# Tuning an antibody Fv against a DUF2147 protein

The target is a DUF2147 domain-containing protein from Acetobacteraceae.

Target sequence: MLGQWETREHDGVFEIKPCGGELCGRLVGMRYTGEIPKAKDGTSECGLLMLTGFVPDSDDAGRWNGHILDPDSGKVYQAQIWSPRDGVLKLRGYVGIPLFGETHTWARYGGTIGARCQMP

Starting Fv, with heavy chain (HC) and light chain (LC) each numbered sequentially: VH: QVQLVQSGAEVKKPGSSVKVSCKASGGTFRSYNYSWVRQAPGQGLEWMGGINPYDGTTNYAQKFQGRVTITADESTSTAYMELSSLRSEDTAVYYCAREVRIEFYGIYIYARGLDIWGQGTTVTVSS VL: QSALTQPASVSASPGQSITISCTGTSSNIGGGAIVSWYQQHPGKAPKLLIFDDDMRPSGVSHRFSGSKSGNTASLTISGLQAEDEADYYCASDDTGNQLVFGTGTKVTVL

Predicted complex (target, then binder):
């Protein structure tokens, strides 16, 4: 699950790396015009830590449980990530106790990322 | 603007069924979850169930399991709620409502708040 | 089937602040389930005031705020106005993805 992953809408690239025995993810690529997008607190979204605290699920070792930050609201939601096969990452975000979530599919990103996290 | 427009009032006899429609306009129907909520005269709000039109997944309140059926028709952007084996206690206003969807970087999170409501459909069950 | 508990009524004078409680259990609010709040005037459909514990939808007055602690969520209405006289409901998920409304609170503006 390590490396760079592009969102289905092709508007973001997340880079997943180990962090203190867990997995973490930063937003490293974005499609935008003008100024770099900023989170609610005014912090640049370029390199923003958005995926945090991912540890293996106790019942399904293929799945990792952690959190995802919405940079627009500053709210943190629960999330699962897993890779059912090479080149595919699944992400499901949800709130509170287990709810209907939507599973999103991310693909390996092989493109370039320019200065200020600009995607081509 | 997104609107939910419901079918008209109904008068029903005990033991029959009612099917209420909820047509969405001004938005993408399959991109949201929809709920049905009823309110008996002088009483509070009661959730009956919901549907995700994208995959047809339903979830019913335990009280209504076995009597309620919620469906969606993509081609007409319409959700339906059918309540069977009606009794006088089912006399209420029936609302459809749309769930809030939070989106960032193509990630959707359903926050369970009901942000758009239909006008309500009065169903009266009497002999 | 467990309803969230709200006071039956709350009253205050114009300009004052009120707080409406919504008490659940460790299996819903106390377990991290999110809370939404609704306002309903007589004969009208409910209106969403707060979702995700403390988020206001666009167009909702900043006089409405939400908070949550332990098993209890709270809606605060500051600067009470005559039009705030209505019924108020909280809602939260239960175990098994069941949305549950609170018992409702009638707010009277004196």
């Amino acid at each position: 699950m390590l490396g760079q992953w592009e969102t289905r809408e092709h508007d973001g690239v997340f880079e997943i790396k180990p962090c203190g025995g867990e997995l973490c993810g930063r937003l490293v690529g974005m499609r935008y015009t003008g100024e770099i997008p900023k989170a609610k607190d005014g912090t640049s979204e370029c390199g923003l830590l958005m995926l945090t605290g991912f540890v293996p699920d106790s019942d399904d070792a293929g799945r990792w449980n952690g959190h995802i930050l919405d940079p627009d609201s500053g709210k943190v939601y629960q999330a699962q990530i897993w890779s059912p096969r090479d080149g595919v990452l699944k992400l499901r975000g949800y709130v509170g106790i287990p709810l209907f979530g939507e599973t999103h599919t991310w693909a390996r990103y092989g493109g370039t990322i320019g200065a200020r996290c600009q995607m081509p | 603007q997104v609107q939910l427009v419901q079918s008209g009032a109904e008068v029903k006899k005990p033991g029959s069924s009612v099917k209420v429609s909820c047509k969405a306009s001004g938005g993408t129907f399959r991109s949201y979850n929809y709920s049905w909520v009823r309110q008996a005269p002088g009483q509070g709000l009661e959730w009956m169930g919901g549907i995700n039109p994208y995959d047809g997944t339903t979830n019913y309140a335990q009280k209504f399991q076995g009597r309620v059926t919620i469906t969606a028709d993509e081609s007409t952007s319409t959700a339906y709620m059918e309540l069977s084996s009606l009794r006088s206690e089912d006399t209420a206003v029936y609302y459809c409502a749309r769930e809030v969807r939070i989106e960032f970087y193509g990630i959707y999170i359903y926050a369970r708040g009901l942000d758009i409501w239909g006008q309500g459909t009065t169903v009266t069950v009497s002999s | 089937q467990s309803a969230l508990t709200q006071p039956a009524s709350v009253s205050a004078s114009p300009g004052q602040s009120i707080t409406i409680s919504c008490t659940g259990t460790s299996s819903n609010i106390g377990g991290g389930a999110i809370v939404s709040w609704y306002q309903q005037h007589p004969g009208k459909a409910p209106k969403l005031l707060i979702f995700d514990d403390d988020m206001r939808p666009s167009g909702v007055s900043h006089r409405f705020s939400g908070s949550k602690s332990g098993n209890t969520a709270s809606l605060t209405i500051s600067g009470l106005q005559a039009e705030d006289e209505a019924d108020y409901y909280c809602a939260s998920d239960d175990t098994g993805n069941q949305l549950v409304f609170g018992t409702g609170t009638k707010v009277t503006v004196l």

Every structure here, and every gain, loss or lack of change, is computed rather than measured.

## Round 1: HC N52D / LC I34P

Q: HC N52 has no stable contact with the target, while LC I34 rests against target V95. What do aspartate and proline do in their places?

A: Predicted binding is reduced, so the starting design remains the reference, the best design so far. HC D52 only grazes target F100, and LC P34 still meets target V95. The contacts offer no clear explanation.

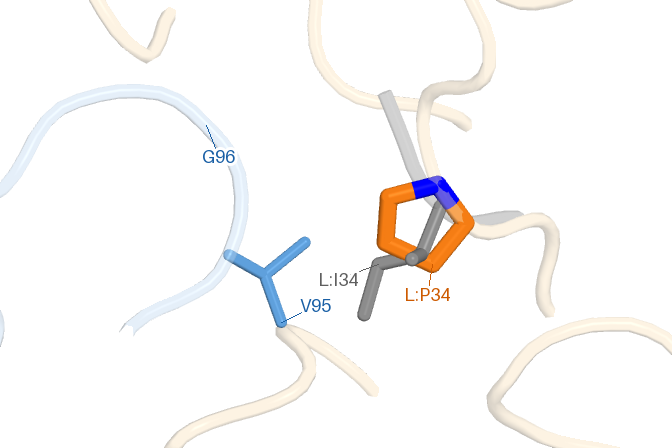
LC I34P near target V95 and G96, with the old side chain gray, the new one orange and target residues blue. These views use one predicted model apiece and draw its polar contacts as dashes; the text goes by what most predictions agree on, which may be fewer bonds.

## Round 2: HC I102F / LC D52E

Q: HC I102 lies against target Y77, and LC D52 hydrogen-bonds to target K75 and Y77. What happens when both side chains grow?

A: Predicted affinity falls sharply. HC F102 still contacts target Y77, but LC E52 loses the hydrogen bonds and merely brushes the surface. Glutamate may be too long for this polar site, though either substitution could be responsible.

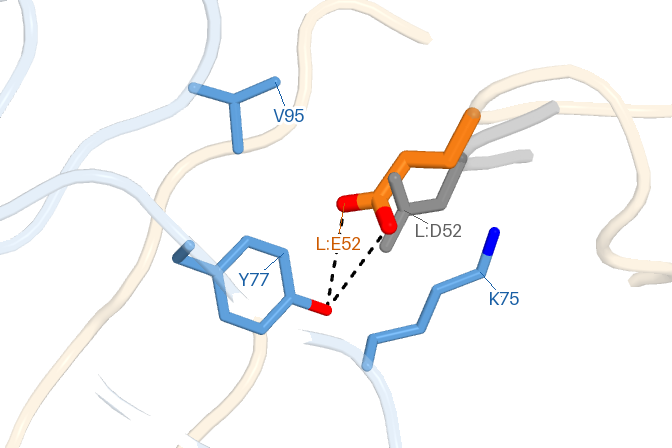
LC D52E with target K75, Y77 and V95.

## Round 3: HC I109F

Q: HC I109, in CDR-H3, covers target Y77, G93 and Y94. How does phenylalanine compare?

A: Predicted binding is essentially unchanged, and the reference stays. The ring covers target Y77, G93 and V95. LC D93 and N97 gain contact with target F100, while HC N59 loses it and HC Y110 loses its hydrogen bond to target E102. Gains and losses may cancel.

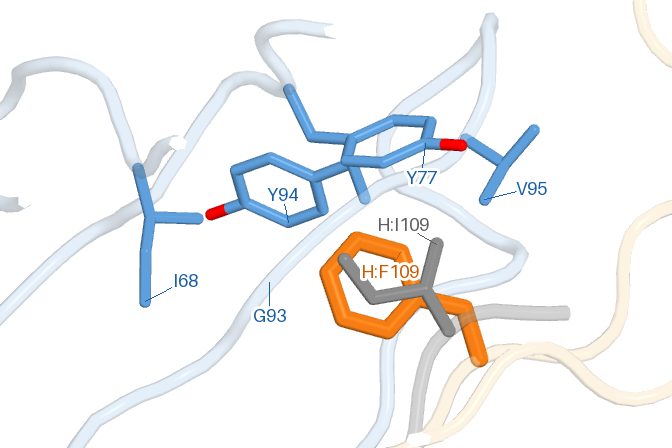
HC I109F among target I68, Y77, G93, Y94 and V95.

## Round 4: LC A33L

Q: LC A33, in CDR-L1, makes no lasting target contact. What is the effect of a longer hydrophobic side chain?

A: The predicted effect is neutral, and leucine is not kept. It skims target G96, and LC N97 picks up target F100, probably burying too little surface to matter.

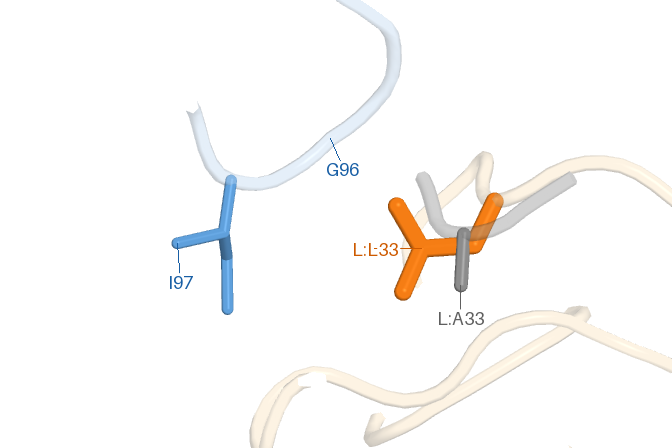
LC A33L near target G96 and I97.

## Round 5: HC F104D/I109F

Q: HC F104, in CDR-H3, nestles against target M50 and I68 through P71, while HC I109 covers target Y77, G93 and Y94. How do aspartate and phenylalanine fare there?

A: The predicted effect is strongly negative. HC D104 hydrogen-bonds to the backbone of target D72, but gives up target M50, I68 and L69 and sits beside the acidic D70 and D72. Since HC I109F alone is neutral, lost hydrophobic packing and charge repulsion at HC 104 are the likely causes.

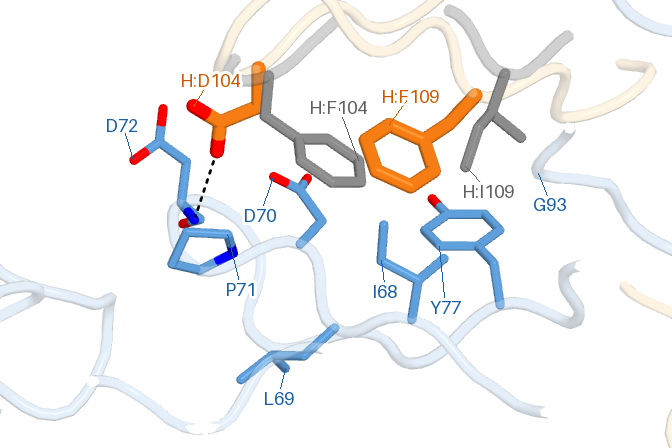
HC F104D/I109F with target I68 through D72, Y77 and G93.

## Round 6: HC Y108R

Q: HC Y108, in CDR-H3, lies along target E102 and H104, with a backbone hydrogen bond to the latter. What does a positive charge do here?

A: Predicted affinity stays about level, and the reference holds. Arginine preserves those contacts and adds a salt bridge to target E102. The cost of pulling charges out of water may offset their attraction.

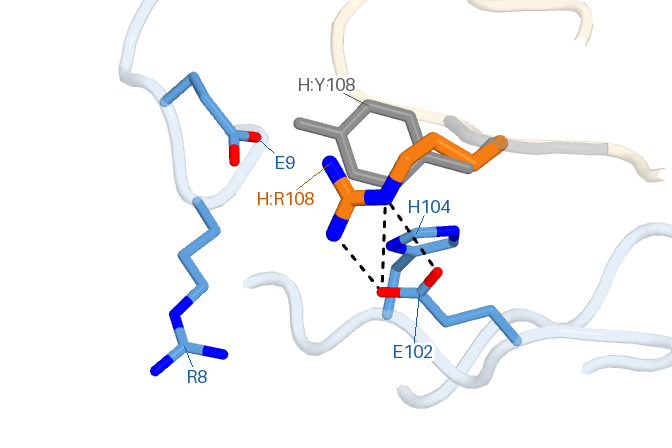
HC Y108R with target R8, E9, E102 and H104.

## Round 7: HC D55Y

Q: HC D55, in CDR-H2, has no consistent partner on the target. What follows when it becomes tyrosine?

A: Predicted binding is improved, and HC D55Y enters the reference. The tyrosine hydrogen-bonds to the backbone of target T103, although HC Y105 loses its packing against target E45, as does HC I109 against target Y94. The longer side chain probably spans a gap that aspartate cannot.

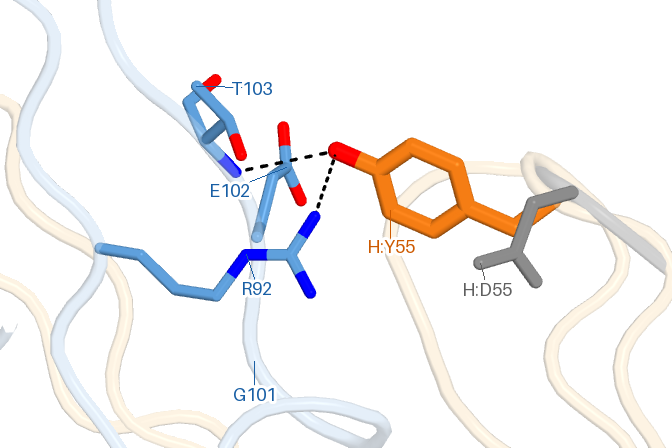
HC D55Y near target R92 and G101 through T103, with the old binder laid onto the new pose.

## Round 8: HC I102V/Y108R

Q: In CDR-H3, HC I102 touches target Y77, and HC Y108 touches target E102 and H104. What comes of pairing a smaller valine with the arginine?

A: Predicted affinity rises, and the reference becomes HC D55Y/I102V/Y108R. The valine only brushes target D70 and Y77, and the arginine again bridges to target E102. HC F104 now reaches target Y77, and LC N97 hydrogen-bonds to the backbone of target V95 and I97.

Trimming HC 102 may let the loops settle closer. However, valine is not tested alone, and arginine's neutral result predates HC D55Y, so the credit belongs to the pair.

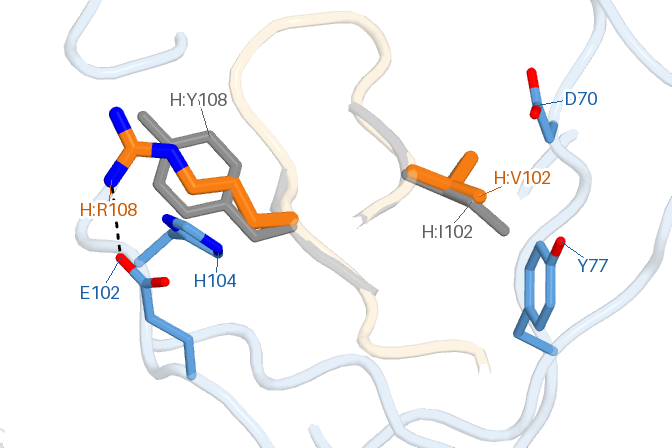
HC I102V/Y108R with target D70, Y77, E102 and H104.

## Round 9: LC T95L/N97K

Q: In CDR-L3, LC T95 has no regular target contact, while LC N97 bonds to the backbone of target V95 and I97. How do leucine and lysine perform?

A: Predicted binding is reduced. The leucine grazes target G96 and I97, and the lysine makes only faint contact with target I97. Losing the amide's hydrogen bonds is a plausible cause, but the leucine may contribute.

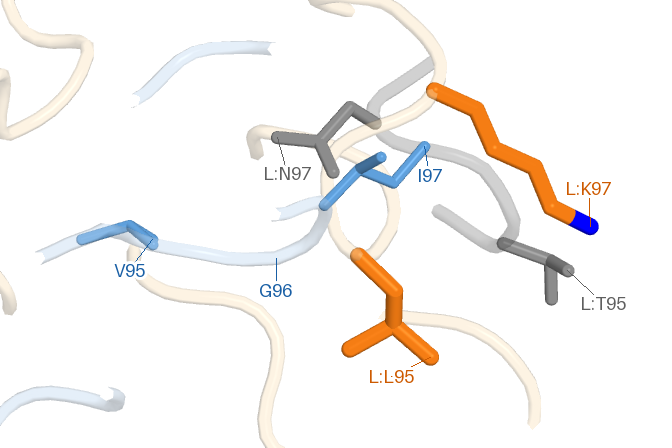
LC T95L/N97K beside target V95, G96 and I97.

## Round 10: LC M55E/D93L

Q: LC M55, in CDR-L2, leans on target S73 and K75, and LC D93, in CDR-L3, just reaches target V95. What if the first turns acidic and the second hydrophobic?

A: The predicted effect is negative. LC E55 forms a salt bridge with target K40 and keeps K75 but loses S73, while LC L93 skims target V95 and G96. The LC N97 hydrogen bonds disappear, which may outweigh the new charge pair.

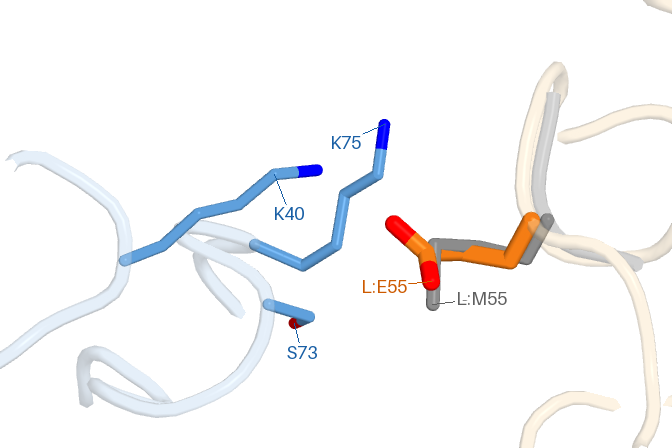
LC M55E with target K40, S73 and K75.

## Round 11: LC T95L

Q: LC T95 has no steady hold on the target. What does leucine do by itself?

A: Predicted affinity falls. Leucine finds no stable contact either, yet LC N97 loses its hydrogen bonds and HC R112 leaves target V95. The effect seems indirect, perhaps through the shape of CDR-L3.

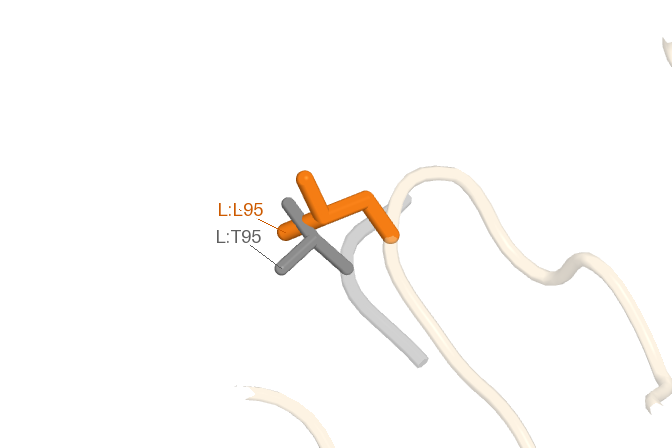
LC T95L, with no target residue close enough to draw.

## Round 12: LC M55E/T95L

Q: LC M55 contacts target S73 and K75, whereas LC T95 has no fixed partner. How do glutamate and leucine behave together?

A: Predicted binding is greatly reduced. The glutamate again pairs with target K40, the leucine brushes target I97, and the LC N97 hydrogen bonds are lost. The drop exceeds that for leucine alone, suggesting that glutamate adds a cost despite its salt bridge.

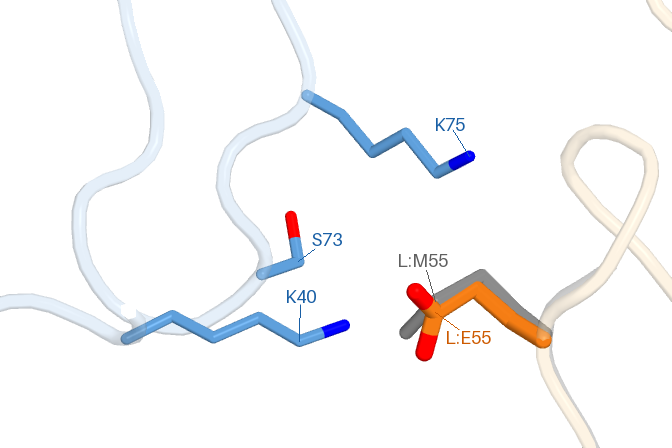
LC M55E beside target K40, S73 and K75.

## Round 13: HC I107Y

Q: HC I107, in CDR-H3, tucks against target L91, H104 and W106. How does tyrosine fare among these partly aromatic neighbours?

A: Predicted affinity falls steeply. The variant cannot be placed reliably on the target, so its contacts are unknown. A larger ring with a polar tip may simply not fit where isoleucine does.

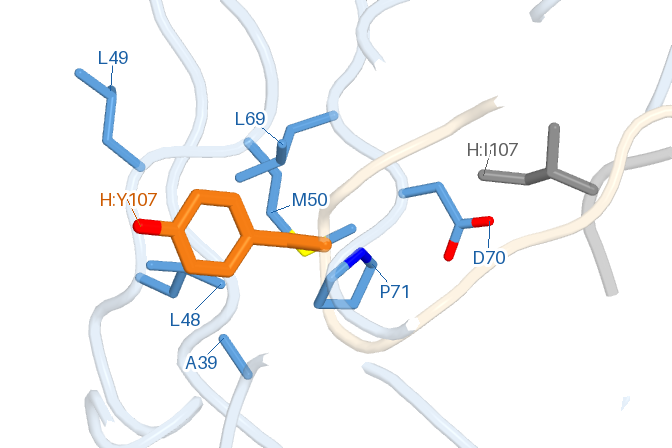
HC I107Y laid onto the earlier design's pose, with target A39, L48 through M50 and L69 through P71.

## Round 14: HC R112N

Q: HC R112, in CDR-H3, rests on target V95. What does a short, neutral asparagine change?

A: The predicted effect is large and negative. Asparagine hardly reaches target V95, and the LC N97 hydrogen bonds vanish. Arginine's long side chain may both cover the valine and support the neighbouring light-chain loop.

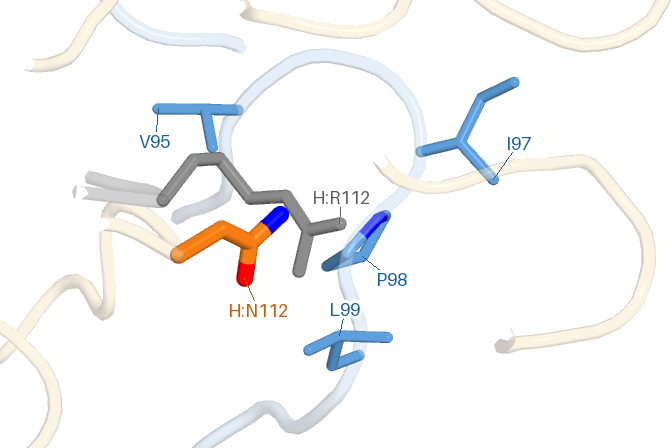
HC R112N near target V95, I97, P98 and L99.

## Round 15: HC V102Y

Q: HC V102 makes only light contact with target D70 and Y77. What happens with a tyrosine there?

A: Predicted binding is much reduced. The ring lies against target Y77, but HC F104 loses that residue, HC R112 loses target V95 and LC M55 loses target S73. Bulk here probably wedges neighbours away, which also fits the phenylalanine in round 2 and the valine in round 8.

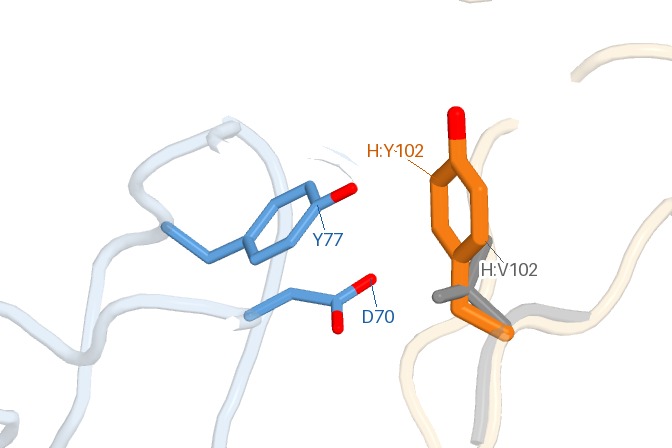
HC V102Y with target D70 and Y77.

## Round 16: HC Y110P/R112N

Q: In CDR-H3, HC Y110 hydrogen-bonds to target E102, and HC R112 covers target V95. What results from proline and asparagine?

A: There is a large fall in predicted affinity. Proline meets target G101 but loses the bond to E102, while asparagine keeps contact with target V95. HC Y55 gains a hydrogen bond to target T103, but HC F104 leaves target Y77 and the LC N97 bonds break. HC R112N is costly alone, so proline's share is unclear.

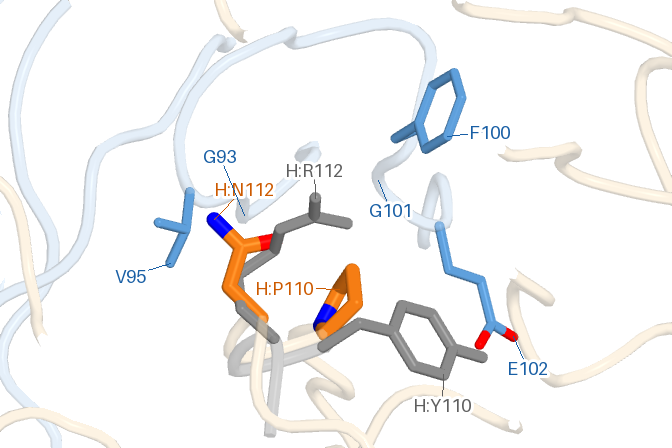
HC Y110P/R112N with target G93, V95 and F100 through E102.

## Round 17: HC V100K/Y110P

Q: HC V100, early in CDR-H3, has no persistent target contact, while HC Y110 bonds to target E102. What do lysine and proline do?

A: Predicted binding is sharply reduced. Lysine finds no partner on the target, and proline again trades target E102 for G101, with the same changes elsewhere as in round 16. That recurrence suggests proline distorts the loop, though neither substitution is isolated.

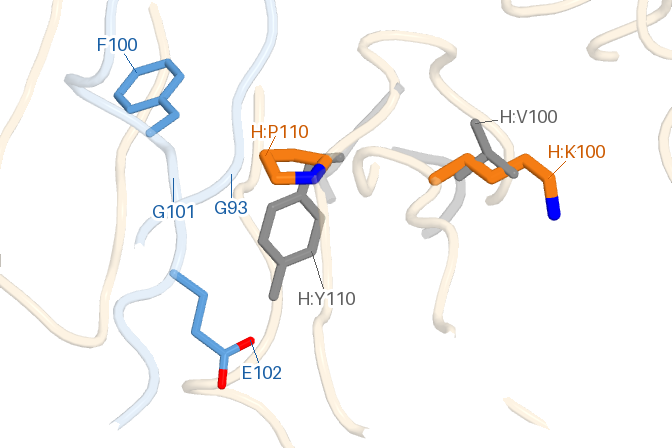
HC V100K/Y110P with target G93 and F100 through E102.

## The final design: HC D55Y/I102V/Y108R

The reference from round 8 is the best design overall. Its predicted binding is greatly improved over the start, and its interface is modelled with confidence.

Final sequence: VH: QVQLVQSGAEVKKPGSSVKVSCKASGGTFRSYNYSWVRQAPGQGLEWMGGINPYYGTTNYAQKFQGRVTITADESTSTAYMELSSLRSEDTAVYYCAREVRVEFYGIRIYARGLDIWGQGTTVTVSS VL: QSALTQPASVSASPGQSITISCTGTSSNIGGGAIVSWYQQHPGKAPKLLIFDDDMRPSGVSHRFSGSKSGNTASLTISGLQAEDEADYYCASDDTGNQLVFGTGTKVTVL

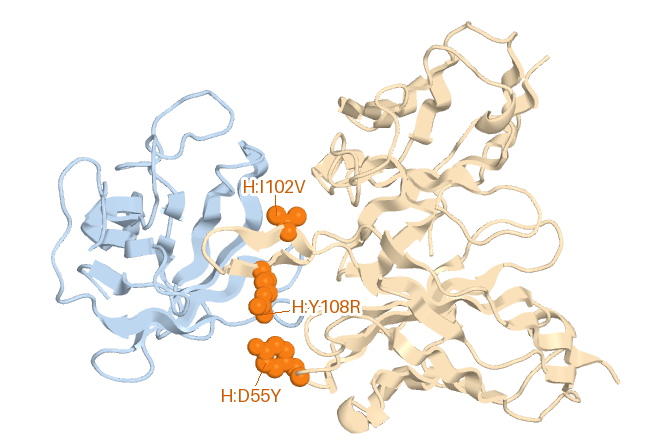
The final complex, with the target pale blue, the binder pale orange and the HC D55Y/I102V/Y108R side chains as orange spheres.

## What this target wants from a binder

The predictions favor a largely hydrophobic CDR-H3 at the centre. Aromatic HC F104 covers target M50, I68 through P71 and Y77, while HC Y105 lies against target F14, L27 and M30 and bonds to E45. Aliphatic HC I107 fits target L91, H104 and W106, and HC 109 accepts isoleucine or phenylalanine. Backbone hydrogen bonds tie HC G106 and R108 to target H104.

Around this core, they favor a small valine at HC 102 together with arginine at HC 108, tyrosines at HC 55 and 110 to reach target T103 and E102, and a long arginine at HC 112 over target V95. On the light chain, the short acids LC D52 and D54 engage target K75, with LC M55 alongside. The amide of LC N97 bonds to the backbone of target V95 and I97, a link that many poorer variants lose.

The predictions argue against aromatic bulk at HC 102 or 107, an acid at HC 104, asparagine at HC 112 and leucine at LC 95. Proline at HC 110 and glutamate at LC 52 or 55 also look unfavorable, though they appear only in combinations. A new salt bridge is no guarantee of higher predicted affinity, so it is worth checking what each substitution does to the contacts around it.